Biochemist: The target is the bacterial acyl carrier protein AcpXL: MNVNEVYPKVSEIIADVLVIDQDDVTVDKSLIMDLGAESIDFLDLVFQLEKEFKIKIPRGQLEKNARGDLAEDEFEKGGALTERGLAALKSYLSEVPAERFKTNMKVNEIPMLFTVETFCKLVVSALQEQQAVEALA

The starting binder is a nanobody, numbered sequentially along its chain: DVQLVESGGGVVQPGGSLRLSCVASGYPGPPDWMGWYRQAPGKEREKVAHIIMFNYTDYADSAKGRFTISRDESKNTVYLQMNSLRPEDTAAYYCRAGYIDTRRYYWGQGTLVTVSS

Where does it sit?

Structural biologist: On a mostly helical surface. CDR2 meets the target's S39 and a hydrophobic patch including F42, L62, P111 and F114, while CDR3 lies along I40, L43, V46 and F47. The binder's D32 and E73 pair with target R59, and its K47 with target E38. All structures and binding outcomes here are computed, not measured.

Biochemist: What does P31K do in the binder's CDR1?

Structural biologist: It brings a predicted loss. Proline only grazes target R59, and lysine makes no lasting contact. Binder M53 picks up target F114 and binder R103 picks up target E50, so the contacts don't explain the loss. Perhaps the loop needs proline's rigidity. The starting sequence remains the working design.

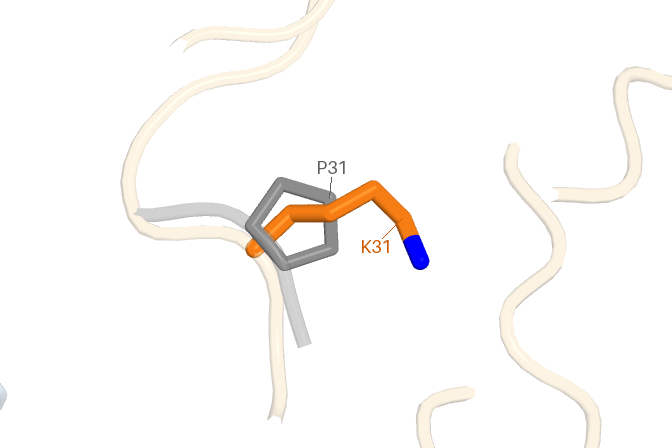
The P31K site, with no target residue near enough to draw; close-ups show old side chains in gray, new ones in orange and target residues in blue. In every panel, a dashed line is a polar contact in that particular model; the text follows the consensus of the predictions, so the two can differ.

Biochemist: And Y56I, in CDR2?

Structural biologist: A large predicted loss. Tyrosine lies against the target's I32, S39, P111 and M112, whereas isoleucine leaves the complex without a reliable pose. Its shorter side chain, branched next to the backbone, may fit this surface poorly.

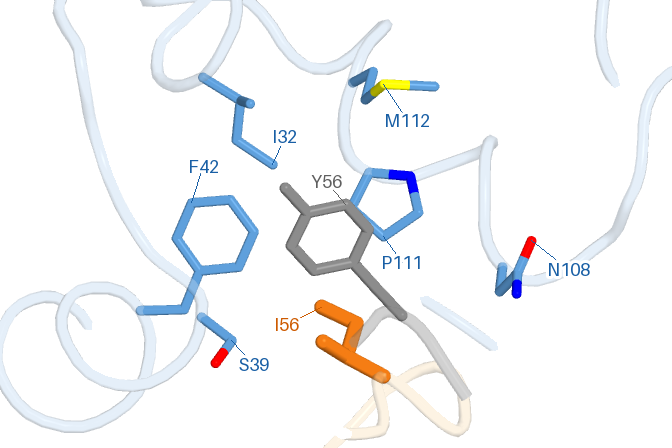
Y56I with target I32, S39, F42, N108, P111 and M112.

Biochemist: How does Y56L compare with the working design?

Structural biologist: The prediction is essentially unchanged, so tyrosine stays. Leucine keeps target S39 and P111, gives up I32 and M112, and reaches F42, which binder I52 lets go. An aromatic ring thus seems dispensable. Since leucine and isoleucine are isomers, shape probably matters alongside hydrophobicity.

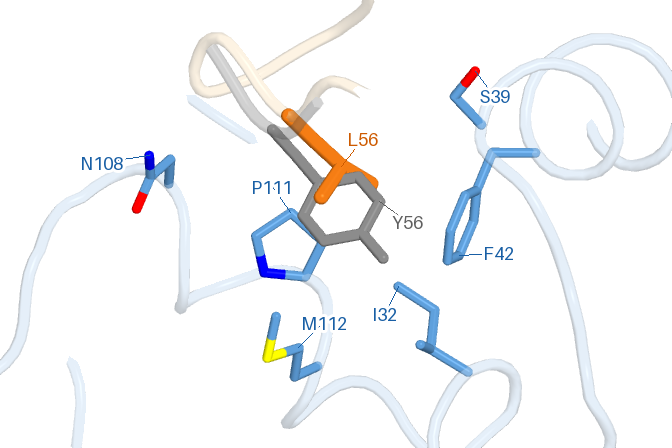
Y56L beside target I32, S39, F42, N108, P111 and M112.

Biochemist: What about G98P, in CDR3?

Structural biologist: That is a predicted loss. Proline rests against target L43, which glycine only brushes, but binder I100 loses its own contact with L43. Binder M53 gains target F114, and binder R103 forms a salt bridge with target D44. I suspect proline's restricted backbone shifts the loop unfavorably despite those additions.

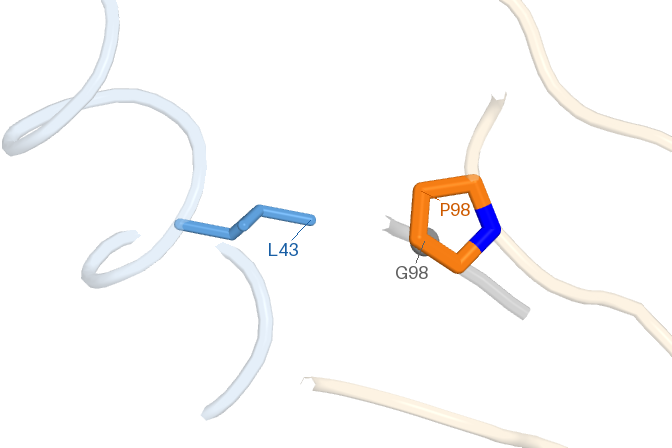
G98P with target L43.

Biochemist: Further along CDR3, what happens with Y105H?

Structural biologist: Predicted binding holds level. Tyrosine covers target I40 and L43 and hydrogen-bonds to D44, while histidine keeps no consistent contact. Binder R103 now pairs with D44, which might compensate. The change isn't adopted.

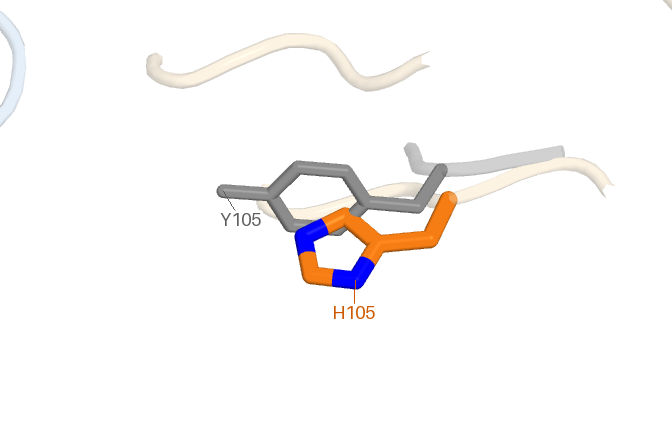
Y105H, with the old binder overlaid on the new pose and no target residue close enough to draw.

Biochemist: And Y105R?

Structural biologist: Neither a predicted gain nor a loss, so we keep tyrosine. Arginine could in principle pair with target D44, but it merely skims I40. With tyrosine's packing and hydrogen bond gone and nothing new in their place, I infer that they contribute little overall.

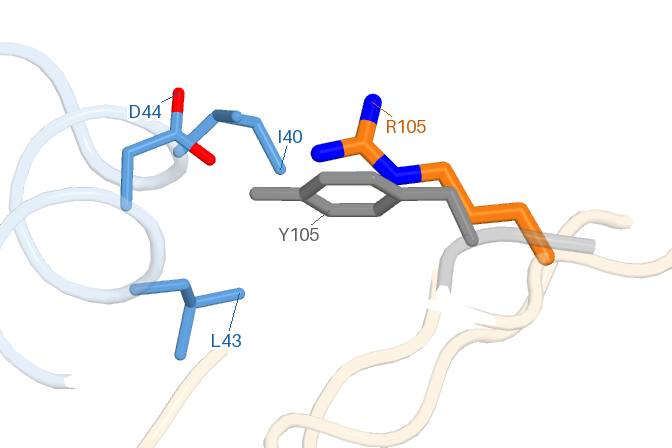
Y105R near target I40, L43 and D44.

Biochemist: Back in CDR2, how does F54S fare?

Structural biologist: The predicted loss is large. Phenylalanine nestles among the target's L62, E63, A66, V107, I110, P111 and F114, and its backbone hydrogen-bonds to that of N108. With serine, no dependable pose emerges. A small polar side chain would presumably leave that largely hydrophobic pocket unfilled.

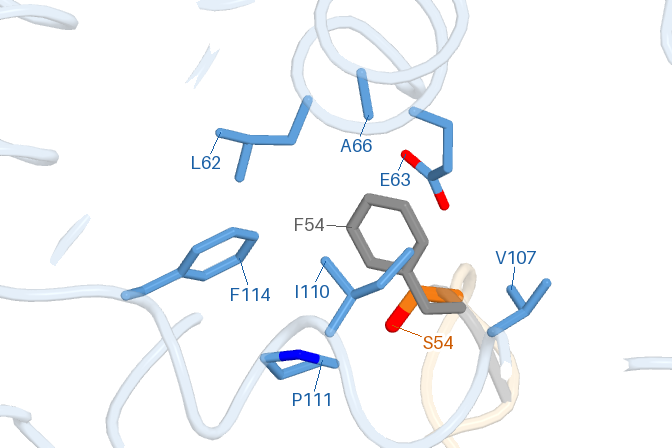
F54S overlaid on the earlier design's pose, with target L62, E63, A66, V107, I110, P111 and F114.

Biochemist: What does Y56P give?

Structural biologist: A large predicted loss, with the binder's placement uncertain. Proline is unlikely to span the surface tyrosine covers, from target I32 to M112. It also removes a backbone NH and constrains the chain, which could distort CDR2.

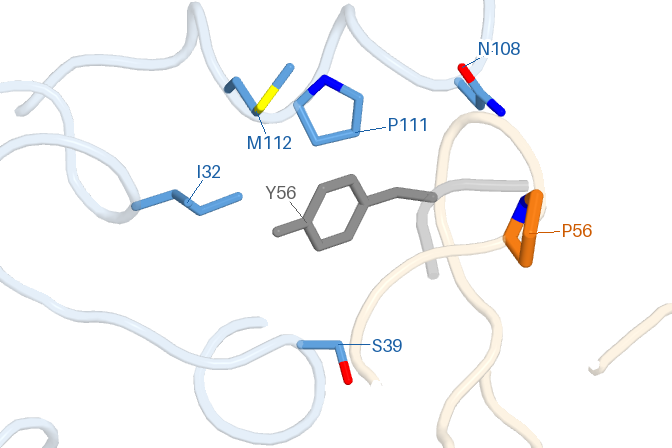
Y56P superimposed on the earlier design's pose, with target I32, S39, N108, P111 and M112.

Biochemist: How about F54Y?

Structural biologist: It produces a large predicted loss, and the complex can't be placed with confidence. Tyrosine adds only a hydroxyl to the ring that sits among target L62, V107, I110 and F114. The pocket may lack either room for that group or a hydrogen-bond partner to offset burying it.

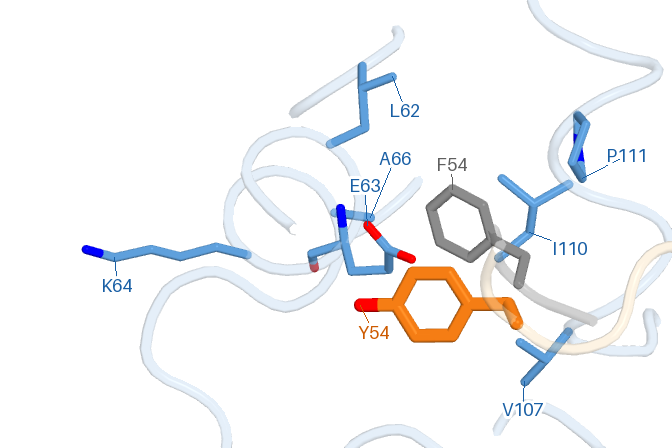
F54Y laid over the earlier design's pose, with target L62, E63, K64, A66, V107, I110 and P111.

Biochemist: And F54G?

Structural biologist: Again a large predicted loss, without a trustworthy pose. Glycine removes the side chain that fills the pocket and loosens the backbone that meets target N108. Together, serine, tyrosine and glycine suggest this pocket needs a bulky, nonpolar occupant that fits closely.

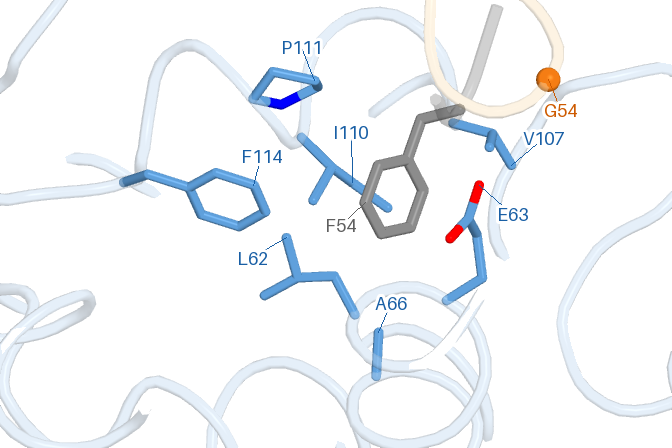
F54G placed on the earlier design's pose, with target L62, E63, A66, V107, I110, P111 and F114.

Biochemist: What happens with I100V, in CDR3?

Structural biologist: Predicted binding is about the same. Isoleucine touches target L43 and V46, while valine touches L43 and F47, and binder R103 gains a salt bridge to target D44. Either branched hydrophobe seems to suit this helix face. The working design is still the starting sequence.

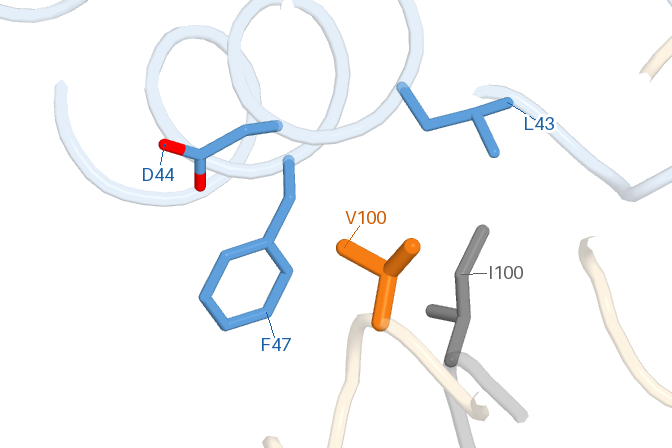
I100V with target L43, D44 and F47, the old binder overlaid on the new pose.

Biochemist: And next door, D101E?

Structural biologist: This candidate shows a predicted gain and becomes the working design. Neither aspartate nor the longer glutamate makes lasting contact with the target. Binder R103 now leans on target E50, but that also happens with P31K, a predicted loss, so the contacts offer no clear explanation. An indirect effect on the shape of CDR3 is possible.

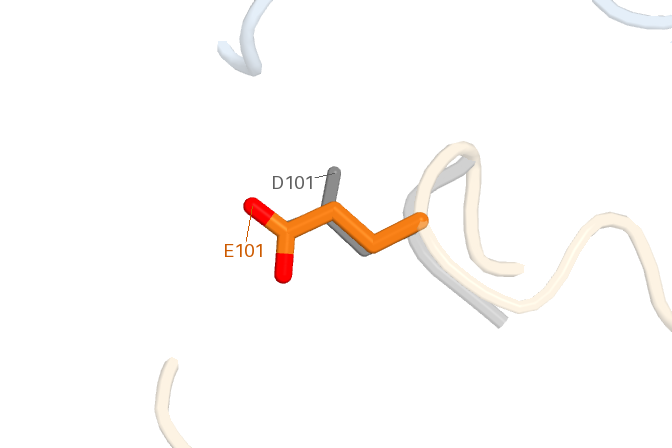
The D101E site, with no target residue within drawing range.

Biochemist: With that in place, what does I52P do in CDR2?

Structural biologist: It causes a large predicted loss. In the working design isoleucine rests on target S39, and with proline there is no convincing pose. That modest contact seems too little to account for it. More likely, proline bends the backbone that presents binder F54 to its pocket.

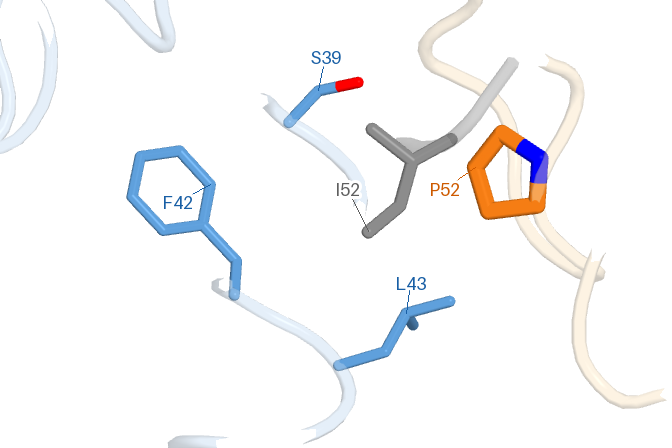
I52P with target S39, F42 and L43.

Biochemist: How does Y56N turn out?

Structural biologist: As a predicted loss. Asparagine keeps target P111 and hydrogen-bonds to the backbone of N108, but gives up tyrosine's contacts with I32, S39 and M112. The new bond apparently can't replace that packing. Across the variants here, the position seems to need nonpolar bulk reaching well out from the backbone, as tyrosine and leucine provide.

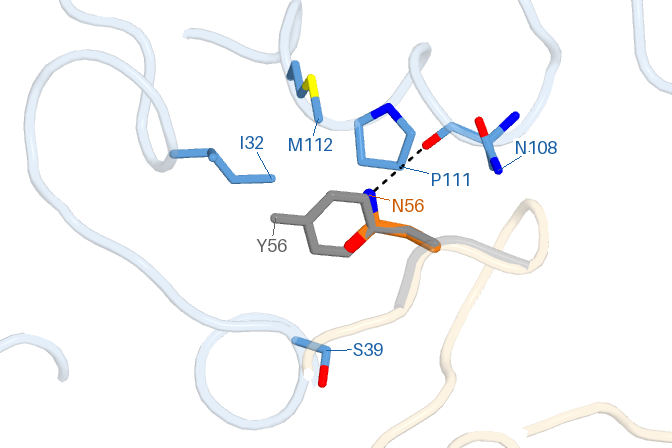
Y56N alongside target I32, S39, N108, P111 and M112.

Biochemist: What about M53F, also in CDR2?

Structural biologist: That yields a predicted gain, and the working design becomes M53F+D101E. Methionine rests only on target L62. Phenylalanine keeps that contact and adds F42, P111 and F114. A broad, rigid ring probably covers this hydrophobic patch better than a slender, flexible chain, and it shares several partners with binder F54.

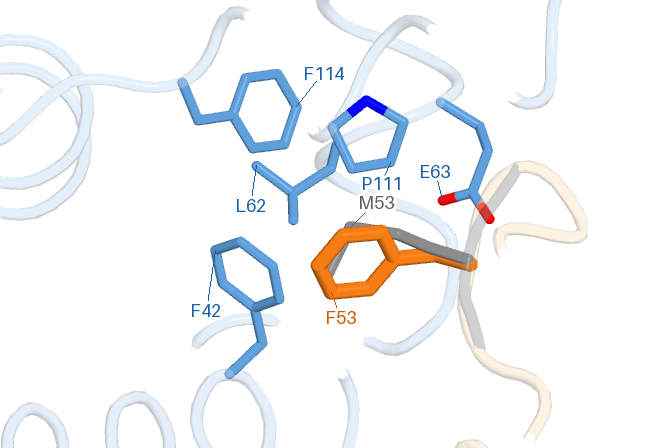
M53F with target F42, L62, E63, P111 and F114.

Biochemist: In CDR3, what comes of Y99P?

Structural biologist: A large predicted loss. Tyrosine only brushes target L43 and F47, and proline settles onto L43. However, binder I100 loses both L43 and V46, and binder Y105 loses its hydrogen bond to D44. A hydrogen bond from binder H50 to target S39 appears, seemingly too little to compensate. As with G98P, proline may be reshaping the loop at its neighbors' expense.

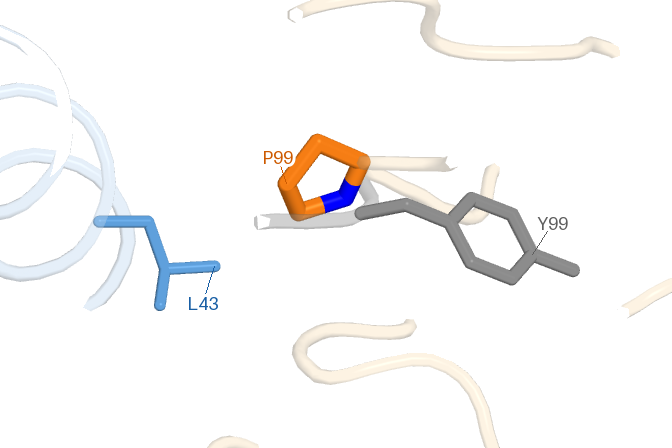
Y99P next to target L43.

Biochemist: And Y105L?

Structural biologist: No appreciable predicted change, so tyrosine remains. In this working design it lies against target I40, L43, D44 and F47 and hydrogen-bonds to D44. Leucine retains only L43, which binder I100 stops touching. As with histidine and arginine, shedding contacts here appears to cost little.

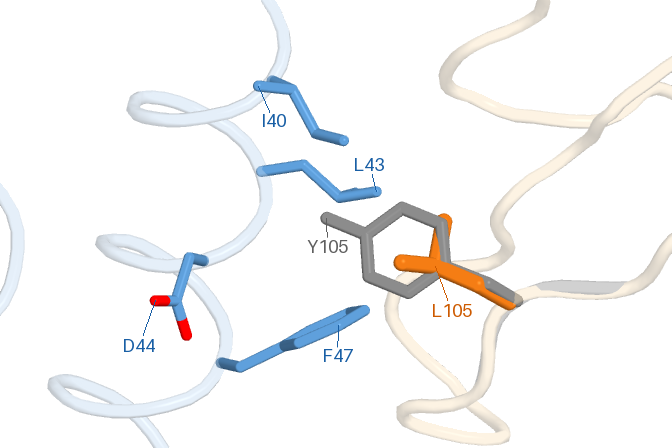
Y105L with target I40, L43, D44 and F47.

Biochemist: Which design comes out best overall?

Structural biologist: M53F+D101E, a large predicted gain over the start, with a confidently modelled interface. Its sequence is: DVQLVESGGGVVQPGGSLRLSCVASGYPGPPDWMGWYRQAPGKEREKVAHIIFFNYTDYADSAKGRFTISRDESKNTVYLQMNSLRPEDTAAYYCRAGYIETRRYYWGQGTLVTVSS

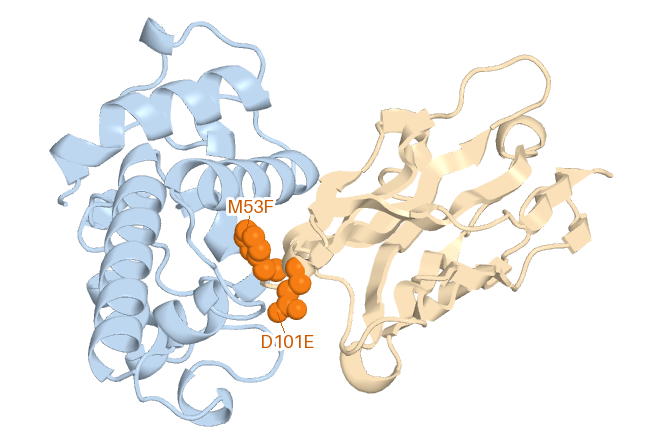
The whole final complex, with the target pale blue, the binder pale orange and the changed side chains, M53F and D101E, as orange spheres.

Biochemist: So what does this target want from a binder?

Structural biologist: The predictions favor hydrophobic side chains of the right shape in CDR2. Binder F54 appears to be the anchor, filling the pocket around target L62, V107, I110 and F114. Phenylalanine at binder position 53 extends the packing to target F42. Position 56 suits tyrosine or leucine against target S39 and P111.

In CDR3, they favor isoleucine or valine at position 100, against target L43, and glutamate over aspartate at 101, for reasons that remain unclear. Position 105 is permissive despite its many contacts. The salt bridges to target R59 and E38 persist, as do hydrogen bonds from binder D58 to target S39, but no candidate tests them directly.

The predictions argue against shrinking F54 or adding a hydroxyl to it, against isoleucine or asparagine at 56, and against lysine in place of P31. They also disfavor proline at 52, 56, 98 and 99, where preserving the loops' shape probably matters more than any contact proline can add.